# Side-chain swaps in a minibinder against Lactococcus pai 1

The target was protease synthase and sporulation negative regulatory protein pai 1, from Lactococcus.

Target sequence: MTALQGLSIETFTETFGEQNPKADLNLYLKTAFSIHKLRQELDNPNNKFYFVFYEEFLVGYTKLKETKIHRNLVHYNTLEVERIYVKKEFQGCGIGKYLLEYACNKGRQLHKDYVYLSVWEKNEKALGFYKSQKFIESGKRVFNLGTLPQNDLIMMKKIGK

Starting minibinder: MKIIVTEDEVRIILDEDATPEEVEEADKKLKKIVEELEKKNGGKEYQQVWEKKLKDGKKLTLIEALKR

Structure prediction before any mutation:
Amino acid sequence: MTALQGLSIETFTETFGEQNPKADLNLYLKTAFSIHKLRQELDNPNNKFYFVFYEEFLVGYTKLKETKIHRNLVHYNTLEVERIYVKKEFQGCGIGKYLLEYACNKGRQLHKDYVYLSVWEKNEKALGFYKSQKFIESGKRVFNLGTLPQNDLIMMKKIGK
Amino acid sequence: MKIIVTEDEVRIILDEDATPEEVEEADKKLKKIVEELEKKNGGKEYQQVWEKKLKDGKKLTLIEALKR
Repeated sequence: MTALQGLSIETFTETFGEQNPKADLNLYLKTAFSIHKLRQELDNPNNKFYFVFYEEFLVGYTKLKETKIHRNLVHYNTLEVERIYVKKEFQGCGIGKYLLEYACNKGRQLHKDYVYLSVWEKNEKALGFYKSQKFIESGKRVFNLGTLPQNDLIMMKKIGK
Repeated sequence: MKIIVTEDEVRIILDEDATPEEVEEADKKLKKIVEELEKKNGGKEYQQVWEKKLKDGKKLTLIEALKR
């Protein structure tokens, strides 16, 4: 549990810390990555956490969540990549691709229609990466970083046939 | 692909160039093996480990975090 919390805080801070006010970042970190919150998430059977190692080093993690979405009165079963984090010094080494490939394969195993994720609209590096992995922008949502609303883009990839 | 079963773990090892079909087959086989082992051993949970051998001799390993 403590390792998951530490890695989550480290990778989130590395990704967003320089671009956001410290007060909003600290508020988000206290709520989203508290031991209590992470315990609740881990106990929920729809949530699966995976650690990724490069050799013996823990370099990232992902949280996959089984969800459903509604589109035009149709329910789609989806697998959400709710969190995907790779330590900054290991980014660009194919680890993110490996995690997304695993998510797609897991979604196919679970008979899901789509894999989806949300990404901060200003995170151009991540957007380019997801587009290179065949994810398509399919909507928008608001994400609150503490009290500061952020616009996220919803990216989806159809899996299977 | 190579599958290794130990006391608490089922590990699948794939090469970096494994096709999507090979990965899917490996996932199905891992699931089947884990289900059989858990049934045989009174519902004991086995750690599922996915290892990818990179071309430079290094490896990436994916491990599910258990709820304990």

All structures and effects on binding described here were computed, and none was measured in an experiment.

## The C-terminal loop and strand 4

The first mutant combined K31E in binder helix 1 with A65L in the loop after strand 4. K31 had only grazed target Q109, while A65 lay against target F49 and F51 and formed a backbone hydrogen bond with F49. The pair was predicted to be neutral, so the starting design remained the current lead. E31 hydrogen-bonded to target Q109, L65 additionally reached target L4, and binder L54 and D56 met target Y54, all without evident benefit.

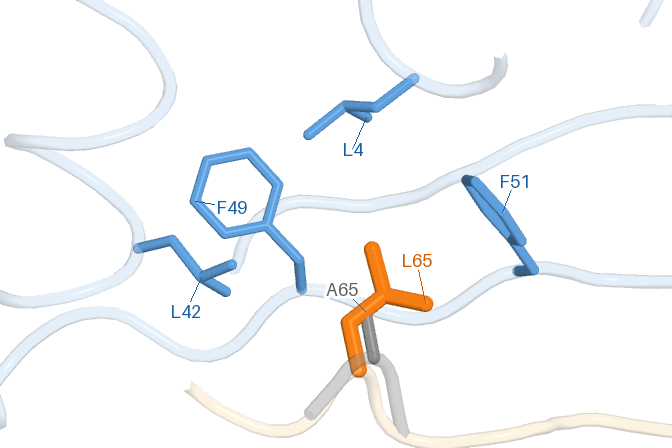
A65L beside target L4, F49 and F51, with the old side chain in gray, the new one in orange and target residues in blue. In every panel, a dashed line is a polar contact in that particular model; some don't hold up in repeat predictions, and the text doesn't count them.

The next mutant carried D8N, L60W and A65L. Loop residue D8 had no lasting contact with the target, L60 on strand 4 rested on target Y54, I95 and Y98, and A65 sat on target F49 and F51. It ranked higher, and all three swaps were carried forward. W60 kept the leucine's partners and added target C93 and G94, L65 kept those of the alanine, and N8 stayed out of the interface. Greater hydrophobic coverage may have helped, but no single swap could be credited.

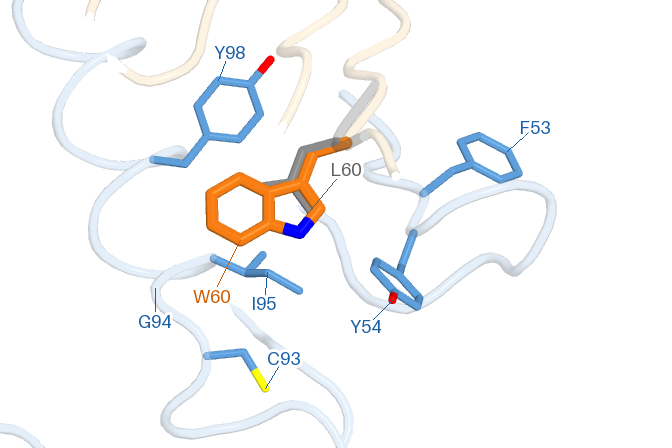
L60W among target Y54, C93, G94, I95 and Y98.

## Helix 1 and the target helix

D27Y replaced a helix 1 aspartate that just brushed target Y102, N105 and Q109. The ranking hardly moved, and the swap was not kept. The tyrosine settled against those same residues, which suggested that filling this space was not sufficient in itself.

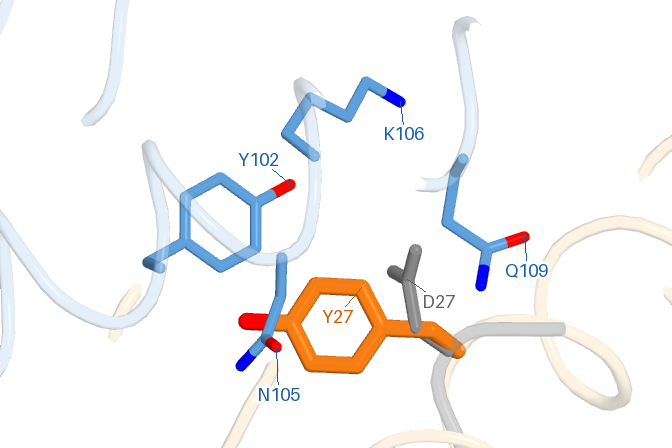
D27Y facing target Y102, N105 and Q109.

## Along the paired strands

On strand 4, K59R altered a residue that leaned on target E55 and held it through backbone hydrogen bonds. By the model, the mutant was about as likely to bind as the current lead, and K59 stayed. Arginine preserved those contacts and added a salt bridge to E55. The main chain probably did most of the work here, and either residue could supply that.

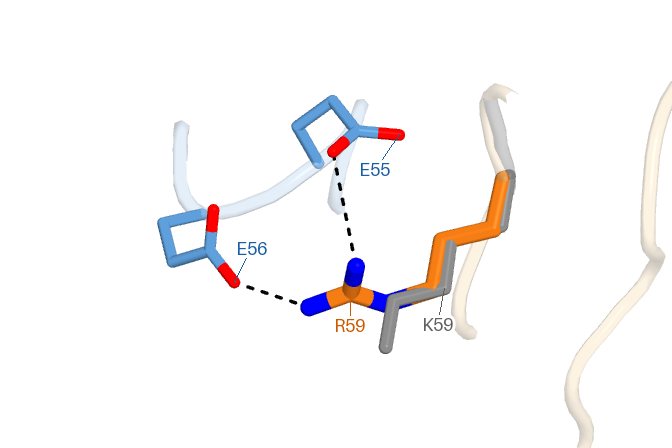
K59R next to target E55 and E56.

L65K put a charge where the binder's loop leucine had covered target F49 and F51 and bonded to the F49 backbone. The mutant was expected to be a much weaker binder and was dropped. It could not be placed reliably on the target, so no new contacts could be read. Both alanine and leucine had been accommodated, suggesting that this aromatic patch accepted different sizes but disfavored a charged group that would have to shed water.

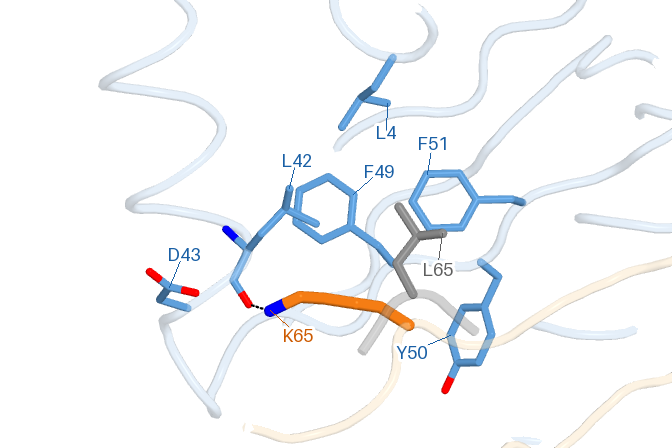
L65K near target L4, L42, F49 and F51.

E51F on strand 3 was then paired with W60Y on strand 4. E51 had no persistent target partner, whereas W60 touched target Y54, C93, G94, I95 and Y98. This mutant ranked far lower and was discarded. No dependable binding arrangement emerged. The tyrosine hydroxyl may have suited the largely nonpolar site poorly, or F51 may have disturbed the binder's own sheet; the two effects could not be separated.

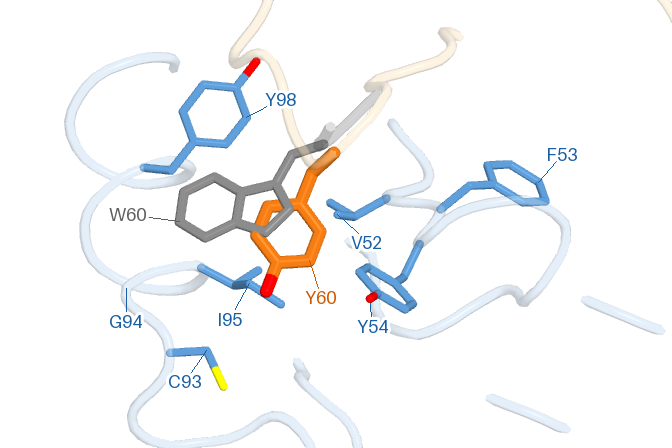
W60Y with target Y54, I95 and Y98.

## Around target Y98 and Y102

D27E in helix 1 came together with W50I in strand 3. D27 had made only glancing contact with target Y102, N105 and Q109, and W50 lay against target Y102. The modelled interface improved, and this mutant became the current lead.

E27 hydrogen-bonded to target Y98 and N105 and rested on Y102, which I50 also contacted. Nearby, binder E24 met target N105 and formed a salt bridge with target R108, and binder K28 reached target Q109. Binder K52 and L62 lost their contacts with target Y98 and V52, respectively. A longer acid and a smaller hydrophobic residue plausibly let helix 1 sit better against the target helix, although neither swap was tested alone.

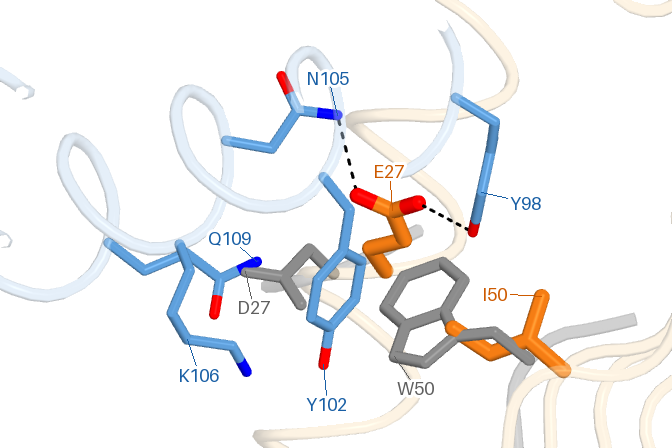
D27E and W50I opposite target Y98, Y102 and N105.

Strand 4 next received T61L, L62F and E64F. T61 had paired with the backbone of target F53, L62 had nestled among target Y50, Y98 and Y102, and E64 had touched target Y50 and formed a salt bridge with target K48. The combination was predicted to be strongly deleterious and was set aside. The model found no trustworthy placement for it. Phenylalanine may have been too bulky for the space between the tyrosines, though losing the salt bridge or the strand-favoring threonine could also have mattered.

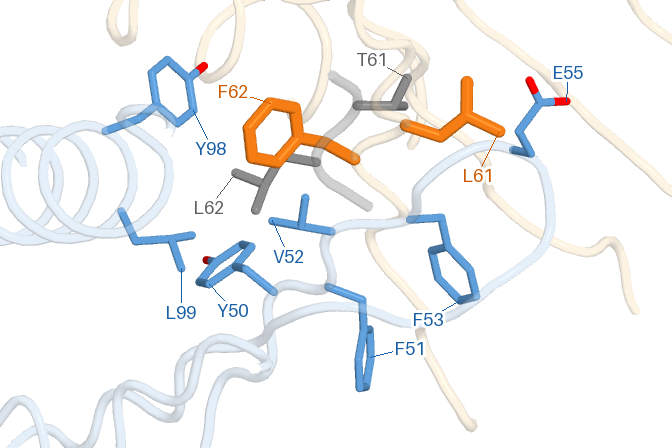
L62F and T61L beside target Y50, V52, F53 and Y98.

E27D and K31D both fell in helix 1. E27 had hydrogen-bonded to target Y98 and N105 while lying on Y102, and K31 had only skimmed target Q109 and L110. The mutant ranked lower, so neither swap was retained. Both aspartates formed salt bridges with target K106. D27 still touched target Y102, but its hydrogen bonding moved to Q109. The shorter acid apparently could not make the glutamate's bonds, and the new charge pairs did not seem to compensate.

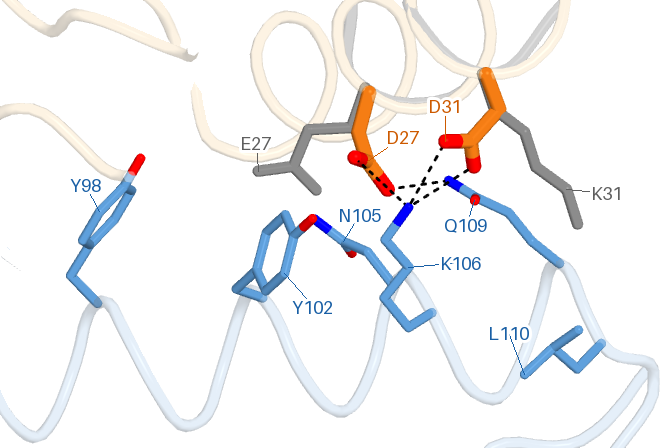
E27D and K31D along target Y102, N105, K106 and Q109.

W60L restored the original strand 4 residue in place of a tryptophan that, in the current lead, touched only target Y54 and Y98. The reversion was predicted to be beneficial and was carried forward. Leucine contacted target V52, I95 and Y98. Elsewhere, binder E24 lay against target R108, binder K52 regained target Y98, and binder D56 hydrogen-bonded to target Y54. The compact side chain probably fitted this hydrophobic site better, at least with E27 and I50 present. Tryptophan's arrival in a higher-ranking mutant had not shown it to be the best choice.

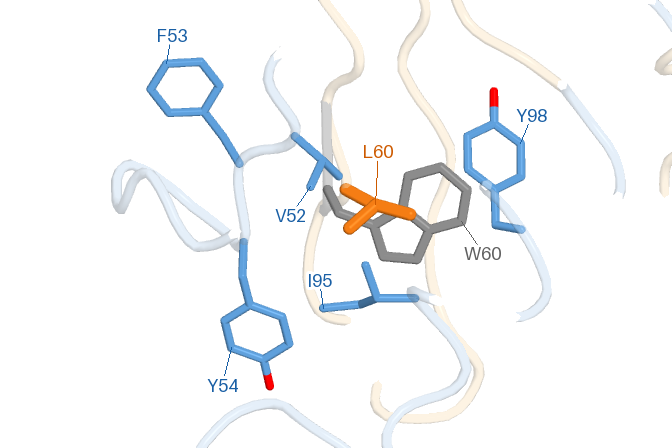
W60L among target V52, Y54, I95 and Y98.

## Helix 1, strand 3 and the adjoining loop

The following mutant joined E24Q in helix 1 to I50L in strand 3. E24 had lain against target N105 and R108, forming a salt bridge with the arginine, and I50 had touched target Y102. The modelled interface deteriorated sharply, and the current lead stood. Q24 retained only target N105, while L50 still met Y102. Binder E27 drew against target N105, and binder K67 left target L42. The lost charge pair was a likely contributor, but the contacts revealed little about the leucine's part.

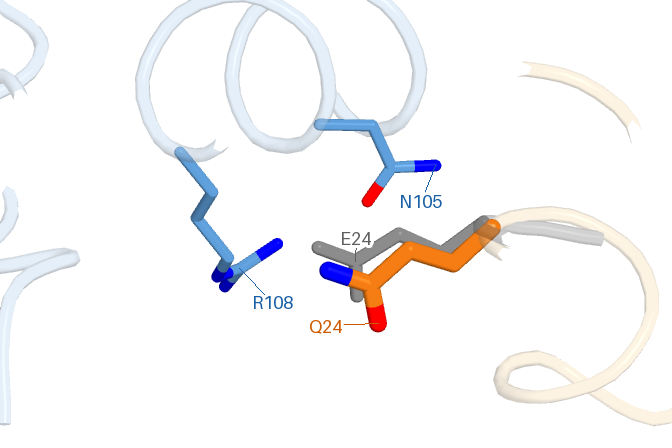
E24Q beside target N105 and R108.

K31E in helix 1 was tried with D56N in the loop between strands 3 and 4. K31 had scarcely reached target Q109 and L110, and D56 had hydrogen-bonded to target Y54. The mutant ranked about level with the current lead and was not adopted. E31 gained a salt bridge to target K106, N56 kept the bond to Y54, and binder K67 lost target L42. The loop's hydrogen bond seemed not to need a charged partner.

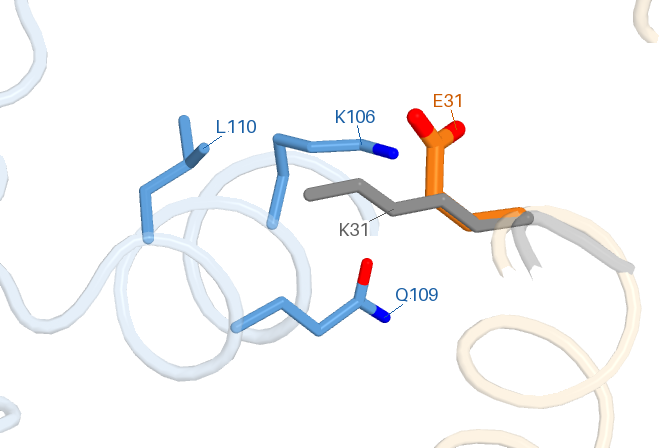
K31E near target K106, Q109 and L110.

K52R changed a strand 3 lysine that lay along target Y98. Predicted binding was essentially unchanged, and lysine stayed. Arginine rested on the same ring, while binder E24 packed less against target R108 and binder K67 lost target L42. Either long, basic side chain appeared able to cover the tyrosine.

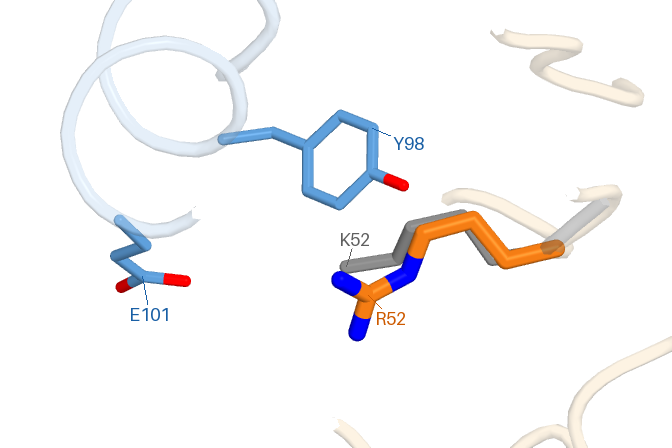
K52R with target Y98 and E101.

E24Q was then made alone, neutralizing the helix 1 glutamate that touched target N105 and paired with target R108. By the model, this mutant was less likely to bind, and E24 was kept. Glutamine held on to N105 but lost R108. Among other shifts, binder L60 moved from target V52 to Y54, and binder L62 lost target Y98. Because glutamine and glutamate are similar in size, the result pointed to the value of the charge. The drop was smaller than with I50L included, suggesting that leucine had carried its own cost, perhaps because β-branched isoleucine better suits a strand.

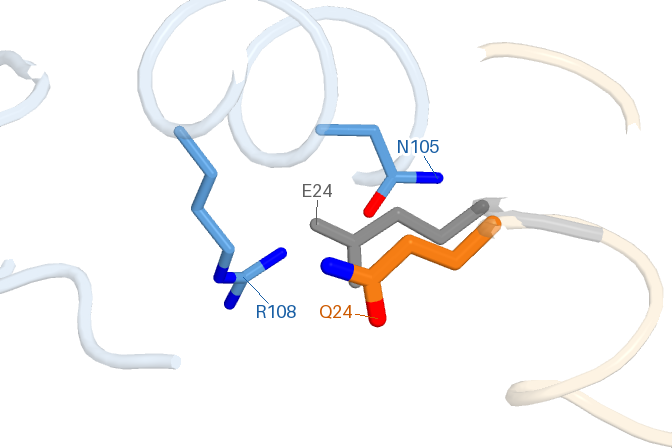
E24Q facing target N105 and R108.

## Strand 4 and the binder's tail

K59V and T61I on strand 4 were combined with K67M in the terminal loop. K59 and T61 had made backbone bonds to target E55 and F53, respectively, and K59 also had a salt bridge to target E56. K67 had touched target L42 and D43, close to the like charge of target K48. The mutant ranked far below the current lead and was not pursued.

The backbone bonds survived, and M67 kept the lysine's packing while adding target R39. The contacts did not readily explain so large a fall. Losing the E56 salt bridge, or putting nonpolar groups at possibly exposed positions, may have outweighed any relief from repulsion.

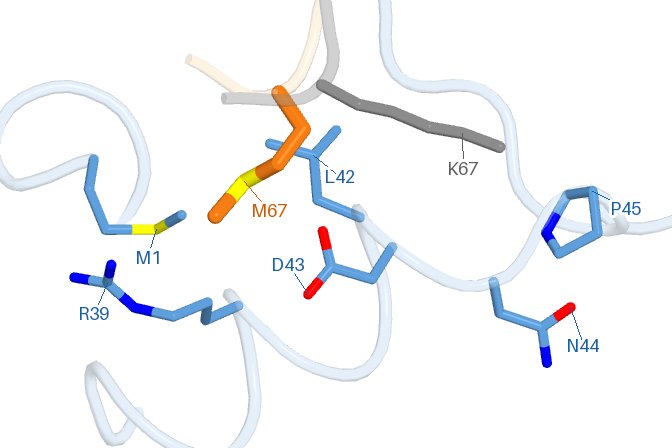
K67M near target R39, L42 and D43.

## The face opposite the target helix

Another mutant carried E24Q and E27Y in helix 1 and I50W in strand 3. E24 had engaged target N105 and R108, E27 had hydrogen-bonded to target N105, and both E27 and I50 had rested on target Y102. A much weaker binder was predicted, and none of the swaps was kept.

Q24 hydrogen-bonded to target N105 and touched R108 without a salt bridge. Y27 spread over target Y102, N105, K106 and Q109, and W50 added a backbone bond to target Y98. Binder K52 also paired with target E101. Broader contact apparently did not replace the glutamates' polar interactions, and the large rings may have shifted the fit.

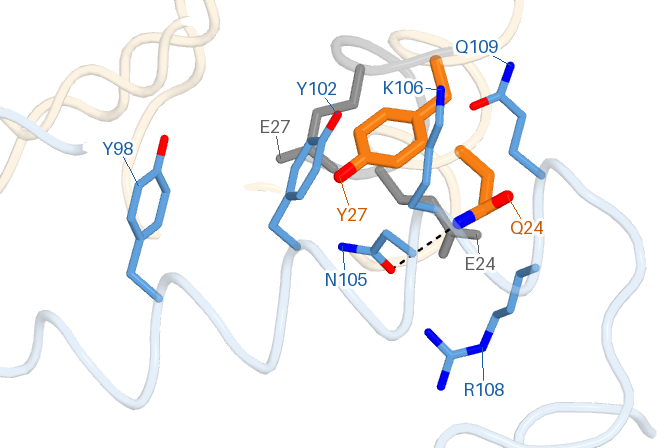
E27Y and E24Q along target Y102, N105, R108 and Q109.

K31E was also examined by itself, replacing the helix 1 lysine that grazed target Q109 and L110. It was predicted to be neutral and was left out. The salt bridge to target K106 appeared again, and binder K67 lost target L42. A charge pair at this apparent edge of the interface may have gained little over contact with water.

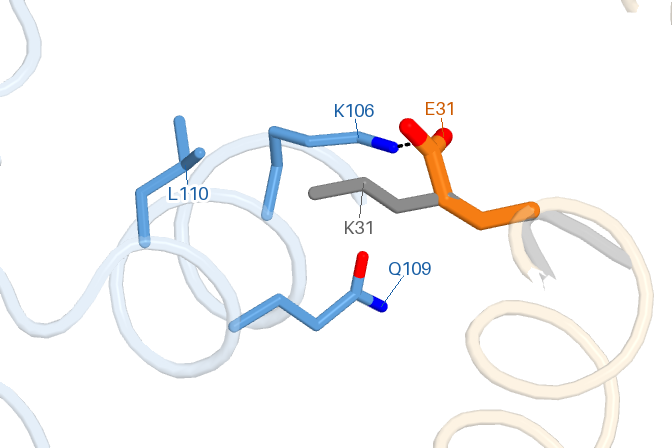
K31E opposite target K106, Q109 and L110.

E24K and E27Y in helix 1 were combined with L62Q in strand 4. E24 had contacted target N105 and R108, E27 had met target Y102 and N105, and L62 had sat among target Y50, Y98 and Y102. The model judged this mutant far less likely to bind, leaving the current lead in place. The binder took a different position, in which K24 and Y27 had no stable target contacts and Q62 lay on target F53. Repulsion between binder K24 and target R108, and the loss of a nonpolar anchor among the tyrosines, were both plausible causes.

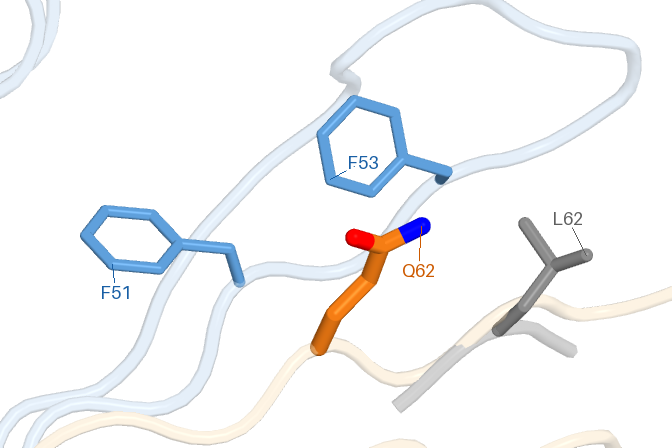
L62Q with target F51 and F53, the old binder being superimposed on the new pose.

## The whole interface

The best design was the one produced by the W60L reversion, and it differed from the start by D8N, D27E, W50I and A65L. It ranked far higher than the starting design, and its interface was modelled with confidence.

Best design: MKIIVTENEVRIILDEDATPEEVEEAEKKLKKIVEELEKKNGGKEYQQVIEKKLKDGKKLTLIELLKR

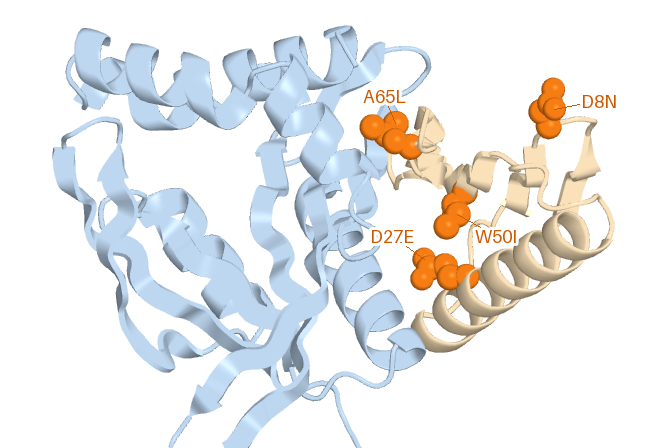
The final complex, with the target in pale blue, the binder in pale orange and side chains that differ from the start as orange spheres.

The predictions favored a binder that extended the target's sheet, with binder positions 59, 61, 63 and 65 making backbone bonds to target E55, F53, F51 and F49. Beside this pairing, they favored moderately sized nonpolar side chains: leucine at binder 60 against target V52, I95 and Y98, leucine at 62 among target Y50, Y98 and Y102, and isoleucine at 50 on target Y102. Alanine or leucine suited binder 65, over target F49 and F51. On helix 1, the preferred residues were glutamate at 24, pairing with target R108, and glutamate at 27, reaching target N105.

The clearest things to avoid, by the model, were lysine at binder 65 and loss of the negative charge at 24. Mutants with an aromatic or polar residue at 62, or with several polar residues of strand 4 and the tail made hydrophobic, also ranked far lower, though those swaps were tested only in combination. Extra salt bridges from binder 31 or 59 and a larger ring at 27 brought no predicted gain.